Mutating a minibinder against an archaeal DUF302 protein

The binder covers a mixed surface on its target, a DUF302 domain-containing protein from Archaea. Strands bearing hydrophobic and acidic side chains lie alongside lysine-bearing helices and a largely nonpolar patch of helix and loop.

Target sequence: MYGHKKQIDAGFEETVSRTKEALKAEGFGILTEIDVKATLKKKLDVEWDKYIILGACNPPFAYKALQAEKEIGLMLPCNVIVYEESGRVFVSAILPTQAMGMIDNPELKDIAVQVEEKLKKTIDNV

Starting minibinder, 76 residues: SLNVSPETRLQIMLALQQGQRFIQMFGGPEDLAFADDPDRPDAPFRFNLDFGGGDPDAIRLLRREFRRQFLGIDDQ

Modelled complex:
């Protein structure tokens, strides 16, 4: 499983606000927001449950990761999602060590572990 | 001139890259027309303009590069 997921006992909008605050507390800048429900309606005329993708970046770690391996830019920024499903609200963050499979670069692996610890703490504190 | 740290320039680059990925997945550059507009909260893709602690130089650099890259406007 490539994500660390938690059900939140609050509404969607409150959960998004709490997720943004938890990310900031762990040093992540939130760069972009994609409203997937609005996008699917506009582009495909499809009704979808509330779903937002947040592009999050911890700059010192992202900078180090790019220095260690330029191709990691394909995996940046880290995505954190909030979505509704069957009346329940979930938050989930990418797990870099799972998403990258078997990392051969020791410097990148160390960075991935540290970022992952911060993302898990973020989710746990939502 | 804009005085923006290397870390903030990286954030700007990643934000613009997300915009390009959004276009590739869902359509054309017109869908980013209002991504930097605080009066359009209904835009399907939006930049978060408070990163870098709300640094005005960071916001100005992001808007300049966004407008140049996606709207064809070369603002100095």
């Amino acid at each position: 499983m490539y994500g660390h997921k938690k059900q939140i006992d609050a509404g969607f909008e409150e959960t998004v606000s709490r997720t943004k605050e938890a990310l900031k507390a762990e040093g992540f800048g939130i760069l972009t927001e994609i409203d997937v429900k609005a996008t699917l309606k506009k582009k495909l005329d499809v009704e979808w449950d509330k779903y937002i993708i947040l592009g999050a970046c911890n700059p010192p770690f992202a900078y180090k990761a790019l220095q260690a391996e330029k191709e990691i830019g394909l995996m940046l920024p880290c995505n954190v999602i909030v979505y509704e499903e069957s009346g329940r609200v979930f938050v989930s963050a990418i797990l870099p060590t799972q998403a990258m499979g078997m990392i051969d670069n020791p410097e990148l692996k160390d960075i991935a572990v540290q970022v992952e610890e911060k993302l898990k703490k973020t989710i746990d504190n939502v | 001139s804009l005085n923006v740290s290397p870390e903030t320039r990286l954030q700007i680059m990643l934000a613009l890259q997300q915009g390009q990925r959004f276009i590739q997945m869902f359509g054309g550059p017109e869908d980013l027309a209002f991504a930097d507009d605080p009066d359009r909260p209904d835009a399907p893709f939006r930049f978060n303009l408070d990163f870098g602690g709300g640094d005005p130089d960071a916001i100005r650099l992001l808007r300049r590069e966004f407008r140049r890259q996606f709207l064809g406007i070369d603002d100095q």

All structures and binding effects here are predicted by computation, and none was measured. Each variant is made from, and compared with, the template, meaning the best design so far. Mutations are always in the binder, and target residues are identified as such.

Problem: What does L14W, in the first helix, do to binding?

Solution: The variant is predicted to bind more weakly, so L14 stays. Neither it nor the starting design can be placed reliably on the target, so contacts cannot explain the loss.

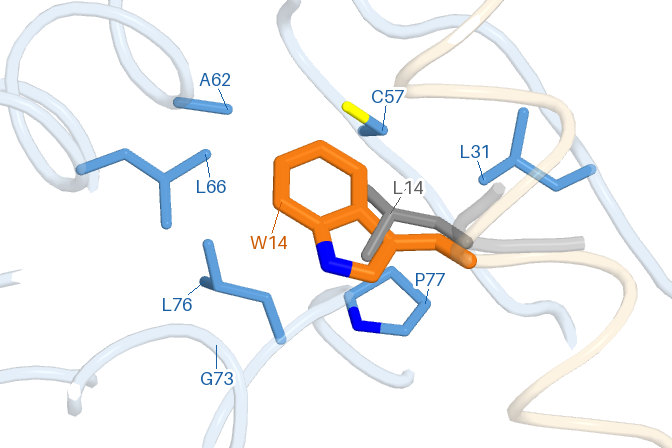
L14W, with the old side chain gray and the new one orange, near target L31, C57 and L76 in blue. In every panel, a dashed line is a polar contact in that particular model; only those that persist from model to model count as bonds in the text.

Problem: How does E7K/L14W/Q17M/G27D compare with the template?

Solution: It is predicted to bind more weakly and is dropped. Its placement is also uncertain. L14W was unfavorable alone and may contribute, but the other mutations cannot be judged separately.

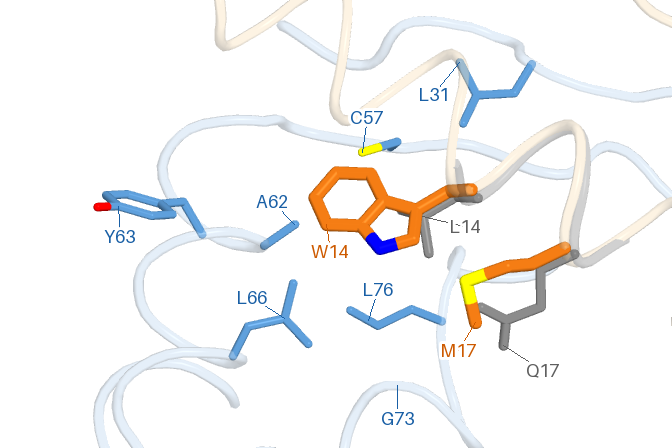
L14W and Q17M near target C57, L66, G73 and L76.

Problem: What follows from L10F/Q11L/R21F/F45M?

Solution: Weaker binding is predicted, and the template stands. The first helix becomes more hydrophobic and the second strand loses an aromatic ring, but no dependable binding arrangement emerges to interpret.

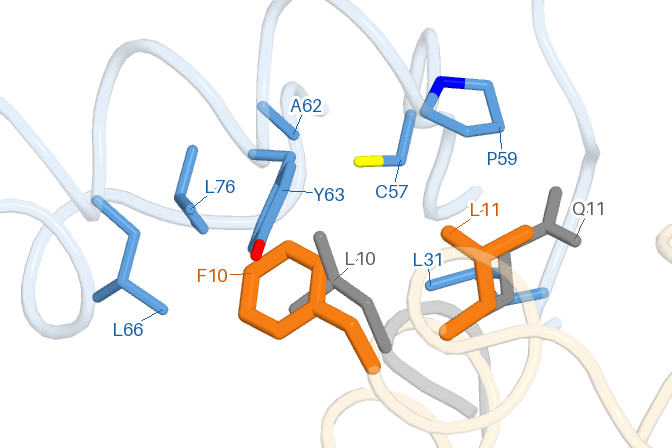
L10F and Q11L near target C57, P59, Y63 and L66.

Problem: How does the loop mutation F51I fare?

Solution: Predicted binding is about the same, and F51 is retained. With neither design reliably positioned, this exchange of a ring for a branched side chain reveals little.

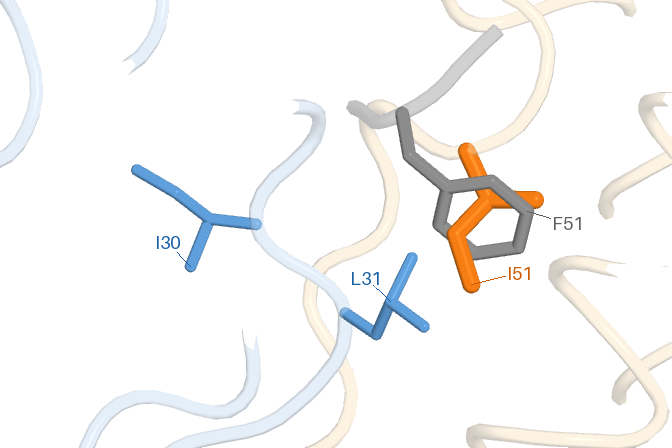
F51I beside target I30 and L31.

Problem: What is the effect of E7L/P44T?

Solution: The variant is predicted to bind more tightly and becomes the template. The binder now has a defined position. In its first helix, L7 rests against target P59, P60 and Y63, whose rings plausibly suit leucine better than charged glutamate. Loop residue T44 touches target A38 and T39 and makes a backbone-to-backbone hydrogen bond with target D35. Unlike proline, threonine has a backbone NH, which may help this pairing. Either mutation, or both, could account for the gain.

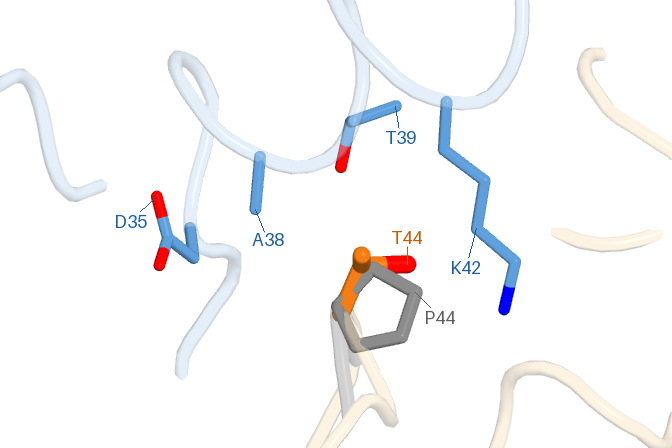
P44T beside target D35, A38, T39 and K42.

Problem: What happens with D31E/N48R, both in loops?

Solution: This pair is predicted to bind more weakly and is discarded. In the template, D31 forms salt bridges with target K42 and K43, while N48 lies against target I30 and L31 and hydrogen-bonds to their backbone. The variant loses its defined position. The longer side chains may fit poorly, though neither is tested alone.

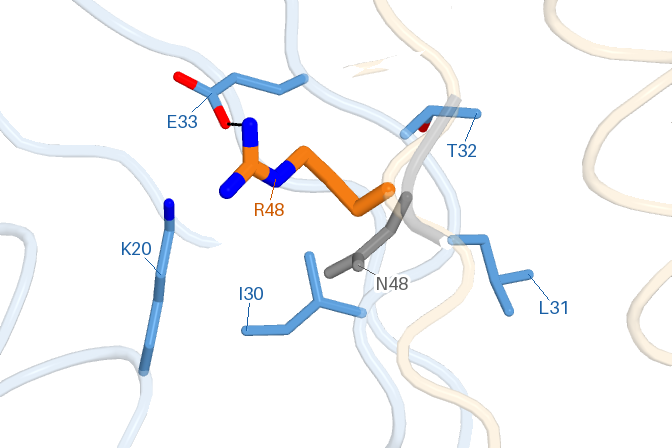
N48R near target K20, I30, L31 and E33.

Problem: How does F45N, in the second strand, affect binding?

Solution: The variant is predicted to bind more weakly, so F45 remains. Its ring covers target T32 and I34, whereas with asparagine the binder cannot be placed reliably. A small polar amide probably cannot replace that hydrophobic packing.

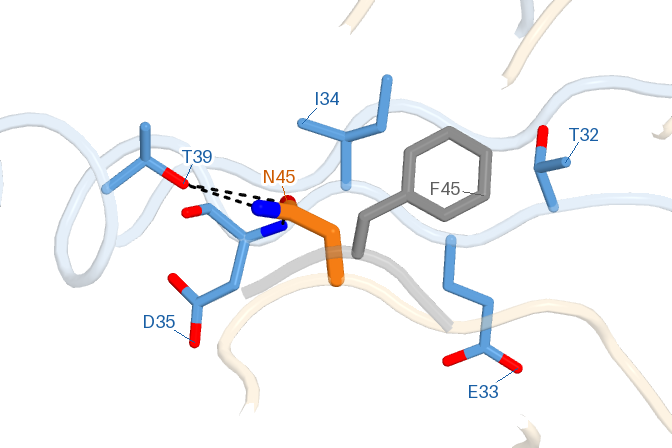
F45N beside target T32, E33 and I34.

Problem: What does the loop mutation G52L do?

Solution: This variant is predicted to bind far more tightly and takes over as template. Neither glycine nor leucine touches the target consistently here, but contacts shift elsewhere. Binder Q17 gains a hydrogen bond to the backbone of target L76, binder Q18 meets target T32, and binder F51 meets target G29. Meanwhile, binder L14 leaves target L31, and binder N48 loses its hydrogen bond to target I30. Replacing flexible glycine may restrain the loop and reseat the binder.

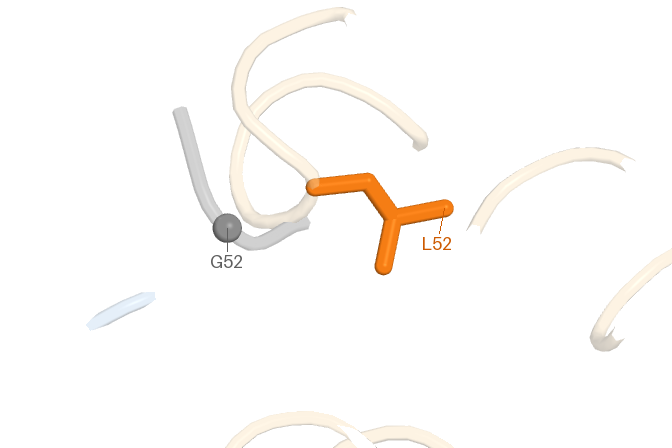
G52L, with no target residue close enough to draw.

Problem: How does M25Q/A35E compare?

Solution: Tighter binding is predicted, and both mutations are carried forward. Helix position 25 makes no lasting target contact before or after. Loop residue A35 makes none either, and its replacement E35 sits near target E33, where like charges should repel. The contacts do not explain the gain.

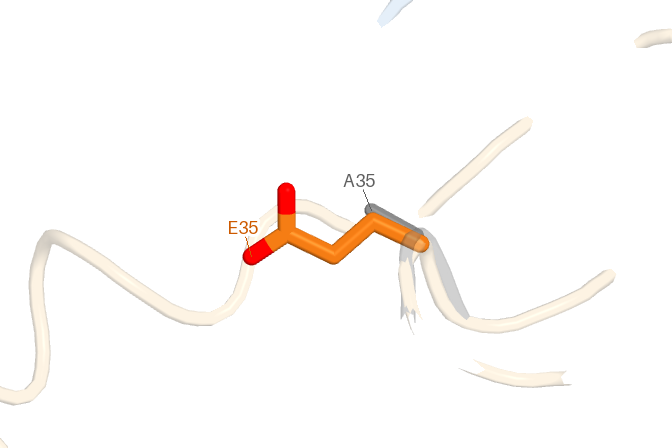
A35E, with no target residue within drawing range.

Problem: What comes of G19A in the first helix?

Solution: Predicted binding is essentially unchanged, and the template stays. Alanine generally favors helices more than glycine does, but neither residue engages the target steadily.

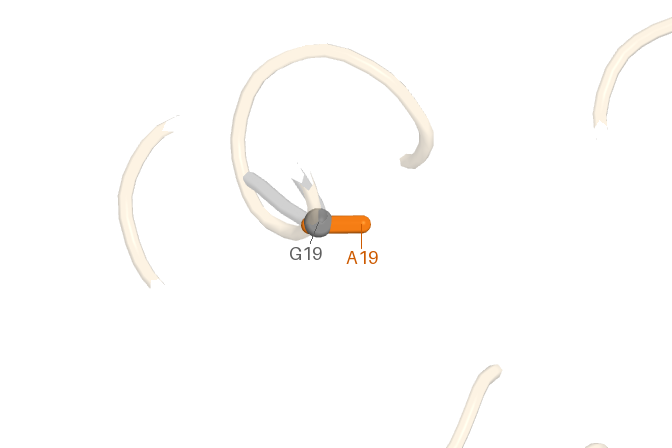
G19A, with no target residue near enough to show.

Problem: What is the outcome of Q11L/D31Q?

Solution: The variant is predicted to bind more weakly and is set aside. L11 keeps glutamine's packing against target C57 and P59 but loses target L31. Neutral Q31 hydrogen-bonds to target K42, replacing aspartate's salt bridges to target K42 and K43. Elsewhere, binder T44 gains contact with target K42, binder L14 leaves target C57, and binder Q17 loses its bond to target L76. Lost charge pairing is a plausible cause, although the changes along the helix may matter too.

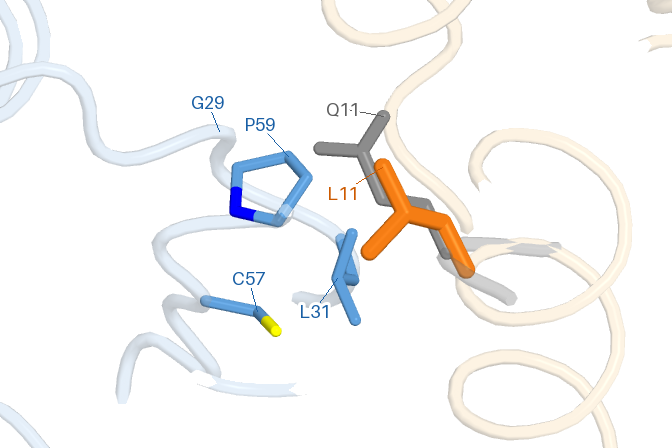
Q11L near target G29, L31, C57 and P59.

Problem: How does L10F/L14E/R21M/G27E fare?

Solution: It is predicted to bind far more weakly and is not kept. In the template, L10 lies against target A62, Y63 and L66, and L14 against target C57 and L76. Binder R21 hydrogen-bonds to the backbone of target G73, L74 and L76, while binder G27 only grazes target K43. The variant has no reliable placement. Glutamate at 14 would bring charge to a nonpolar patch, and methionine cannot donate arginine's hydrogen bonds. Both are likely costs, but neither is isolated.

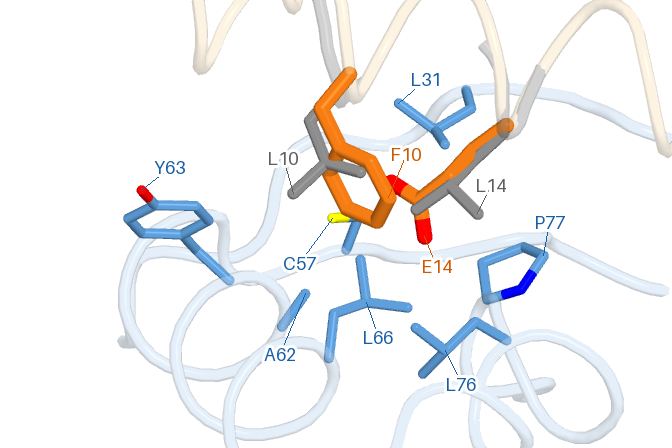
L10F and L14E near target C57, Y63, L66 and L76.

Problem: What does L10I/M13Q/G19A/P38E change?

Solution: The variant is predicted to bind more tightly, and all four mutations enter the template. I10 touches target Y63, giving up leucine's contacts with target A62 and L66, and binder Q18 gains a hydrogen bond to target N79. Helix positions 13 and 19 and loop position 38 have no persistent target contact either way. G19A alone made little difference earlier. The benefit may come from how the helix sits, but no single mutation can be credited.

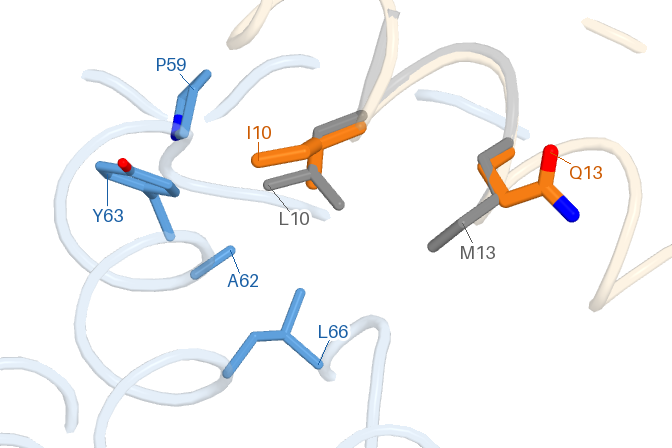
L10I and M13Q near target P59, A62, Y63 and L66.

Problem: What results from Q11N/E30P/F47K/F51I?

Solution: Much weaker binding is predicted, so the template holds. There, Q11 nestles against target L31, C57 and P59, and E30 forms a salt bridge with target K43. Binder F47 brushes target L31 and T32, and binder F51 contacts target G29 and L31. The variant's position is uncertain. Proline removes a charge and constrains its loop, while lysine adds charge near a target leucine, so several causes are possible. The earlier neutral result for F51I came before the binder had a defined position and may not apply.

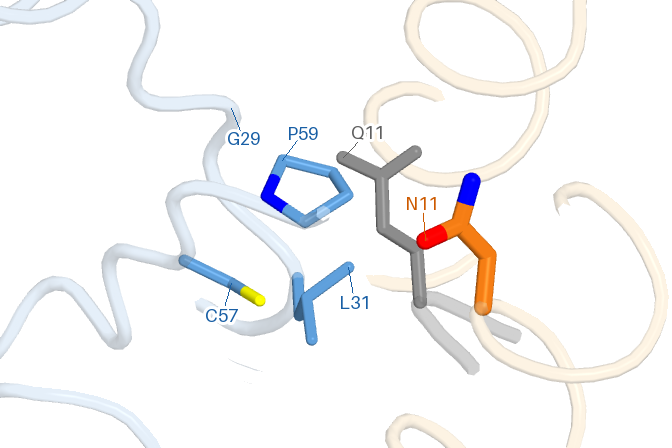
Q11N near target G29, L31, C57 and P59.

Problem: How does Q11E/N48E affect binding?

Solution: The variant is predicted to bind about as tightly as the template, which is retained. E11 keeps target L31 and P59 but loses target C57. E48 preserves the backbone pairing with target L31 and gains a salt bridge to target K20, but trades a hydrogen bond with target E33 for a like-charge encounter. Binder E35, meanwhile, no longer sits close to target E33. The gains and losses may cancel.

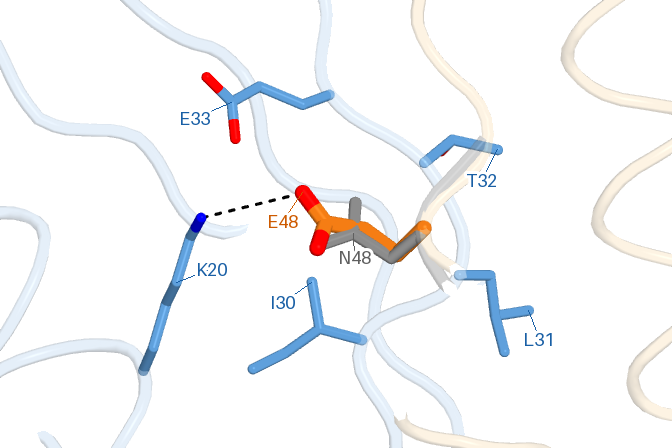
N48E near target K20, L31, T32 and E33.

Problem: What happens with Q11K/Q18H/G27N/R46Y?

Solution: This variant is predicted to bind far more weakly and is rejected. K11 loses contact with target C57. H18 stays against target P77 but hydrogen-bonds to target T32 instead of N79. N27 rests on target K43, and Y46 keeps arginine's backbone pairing with target E33. Elsewhere, binder R21 loses its bond to target L74, and binder D42 and D50 lose their salt bridges to target K42 and K24, respectively. These scattered losses suggest a shifted interface, without singling out a mutation.

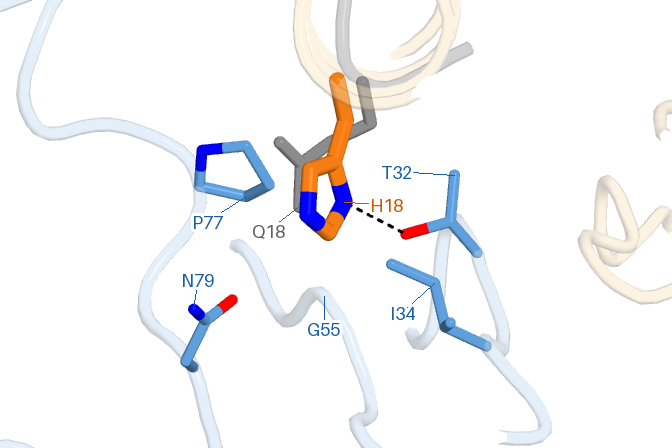
Q18H near target T32, I34, P77 and N79.

The best design overall carries E7L/L10I/M13Q/G19A/M25Q/A35E/P38E/P44T/G52L. It is predicted to bind far more tightly than the start, with a confidently modelled interface.

Final sequence: SLNVSPLTRIQIQLALQQAQRFIQQFGGPEDLAFEDDEDRPDATFRFNLDFLGGDPDAIRLLRREFRRQFLGIDDQ

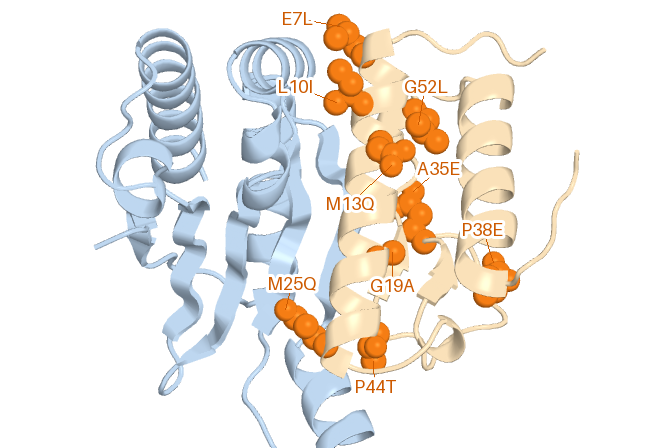
The final complex, with the target pale blue, the binder pale orange and side chains that differ from the start as orange spheres.

The predictions favor a first helix with aliphatic residues at 7, 10 and 14, facing the target patch around C57, P59, Y63 and L76. Glutamine fits at 11, and hydrogen-bonding side chains at 17, 18 and 21 reach target N79 and the backbone around target L76. Binder phenylalanines at 22, 26, 45 and 51 supply further packing, with direct single-mutation support for F45.

The favored designs also pair the backbone of binder positions 44, 46 and 48 with target D35, E33 and L31, and offer acidic residues at 30, 31, 42 and 50 to the target's lysines. Leucine is strongly preferred to glycine at 52, despite making no steady contact. The predictions argue against asparagine at 45 and, less certainly, against tryptophan or charge at 14, losing arginine at 21, and neutralizing the acids at 30 and 31.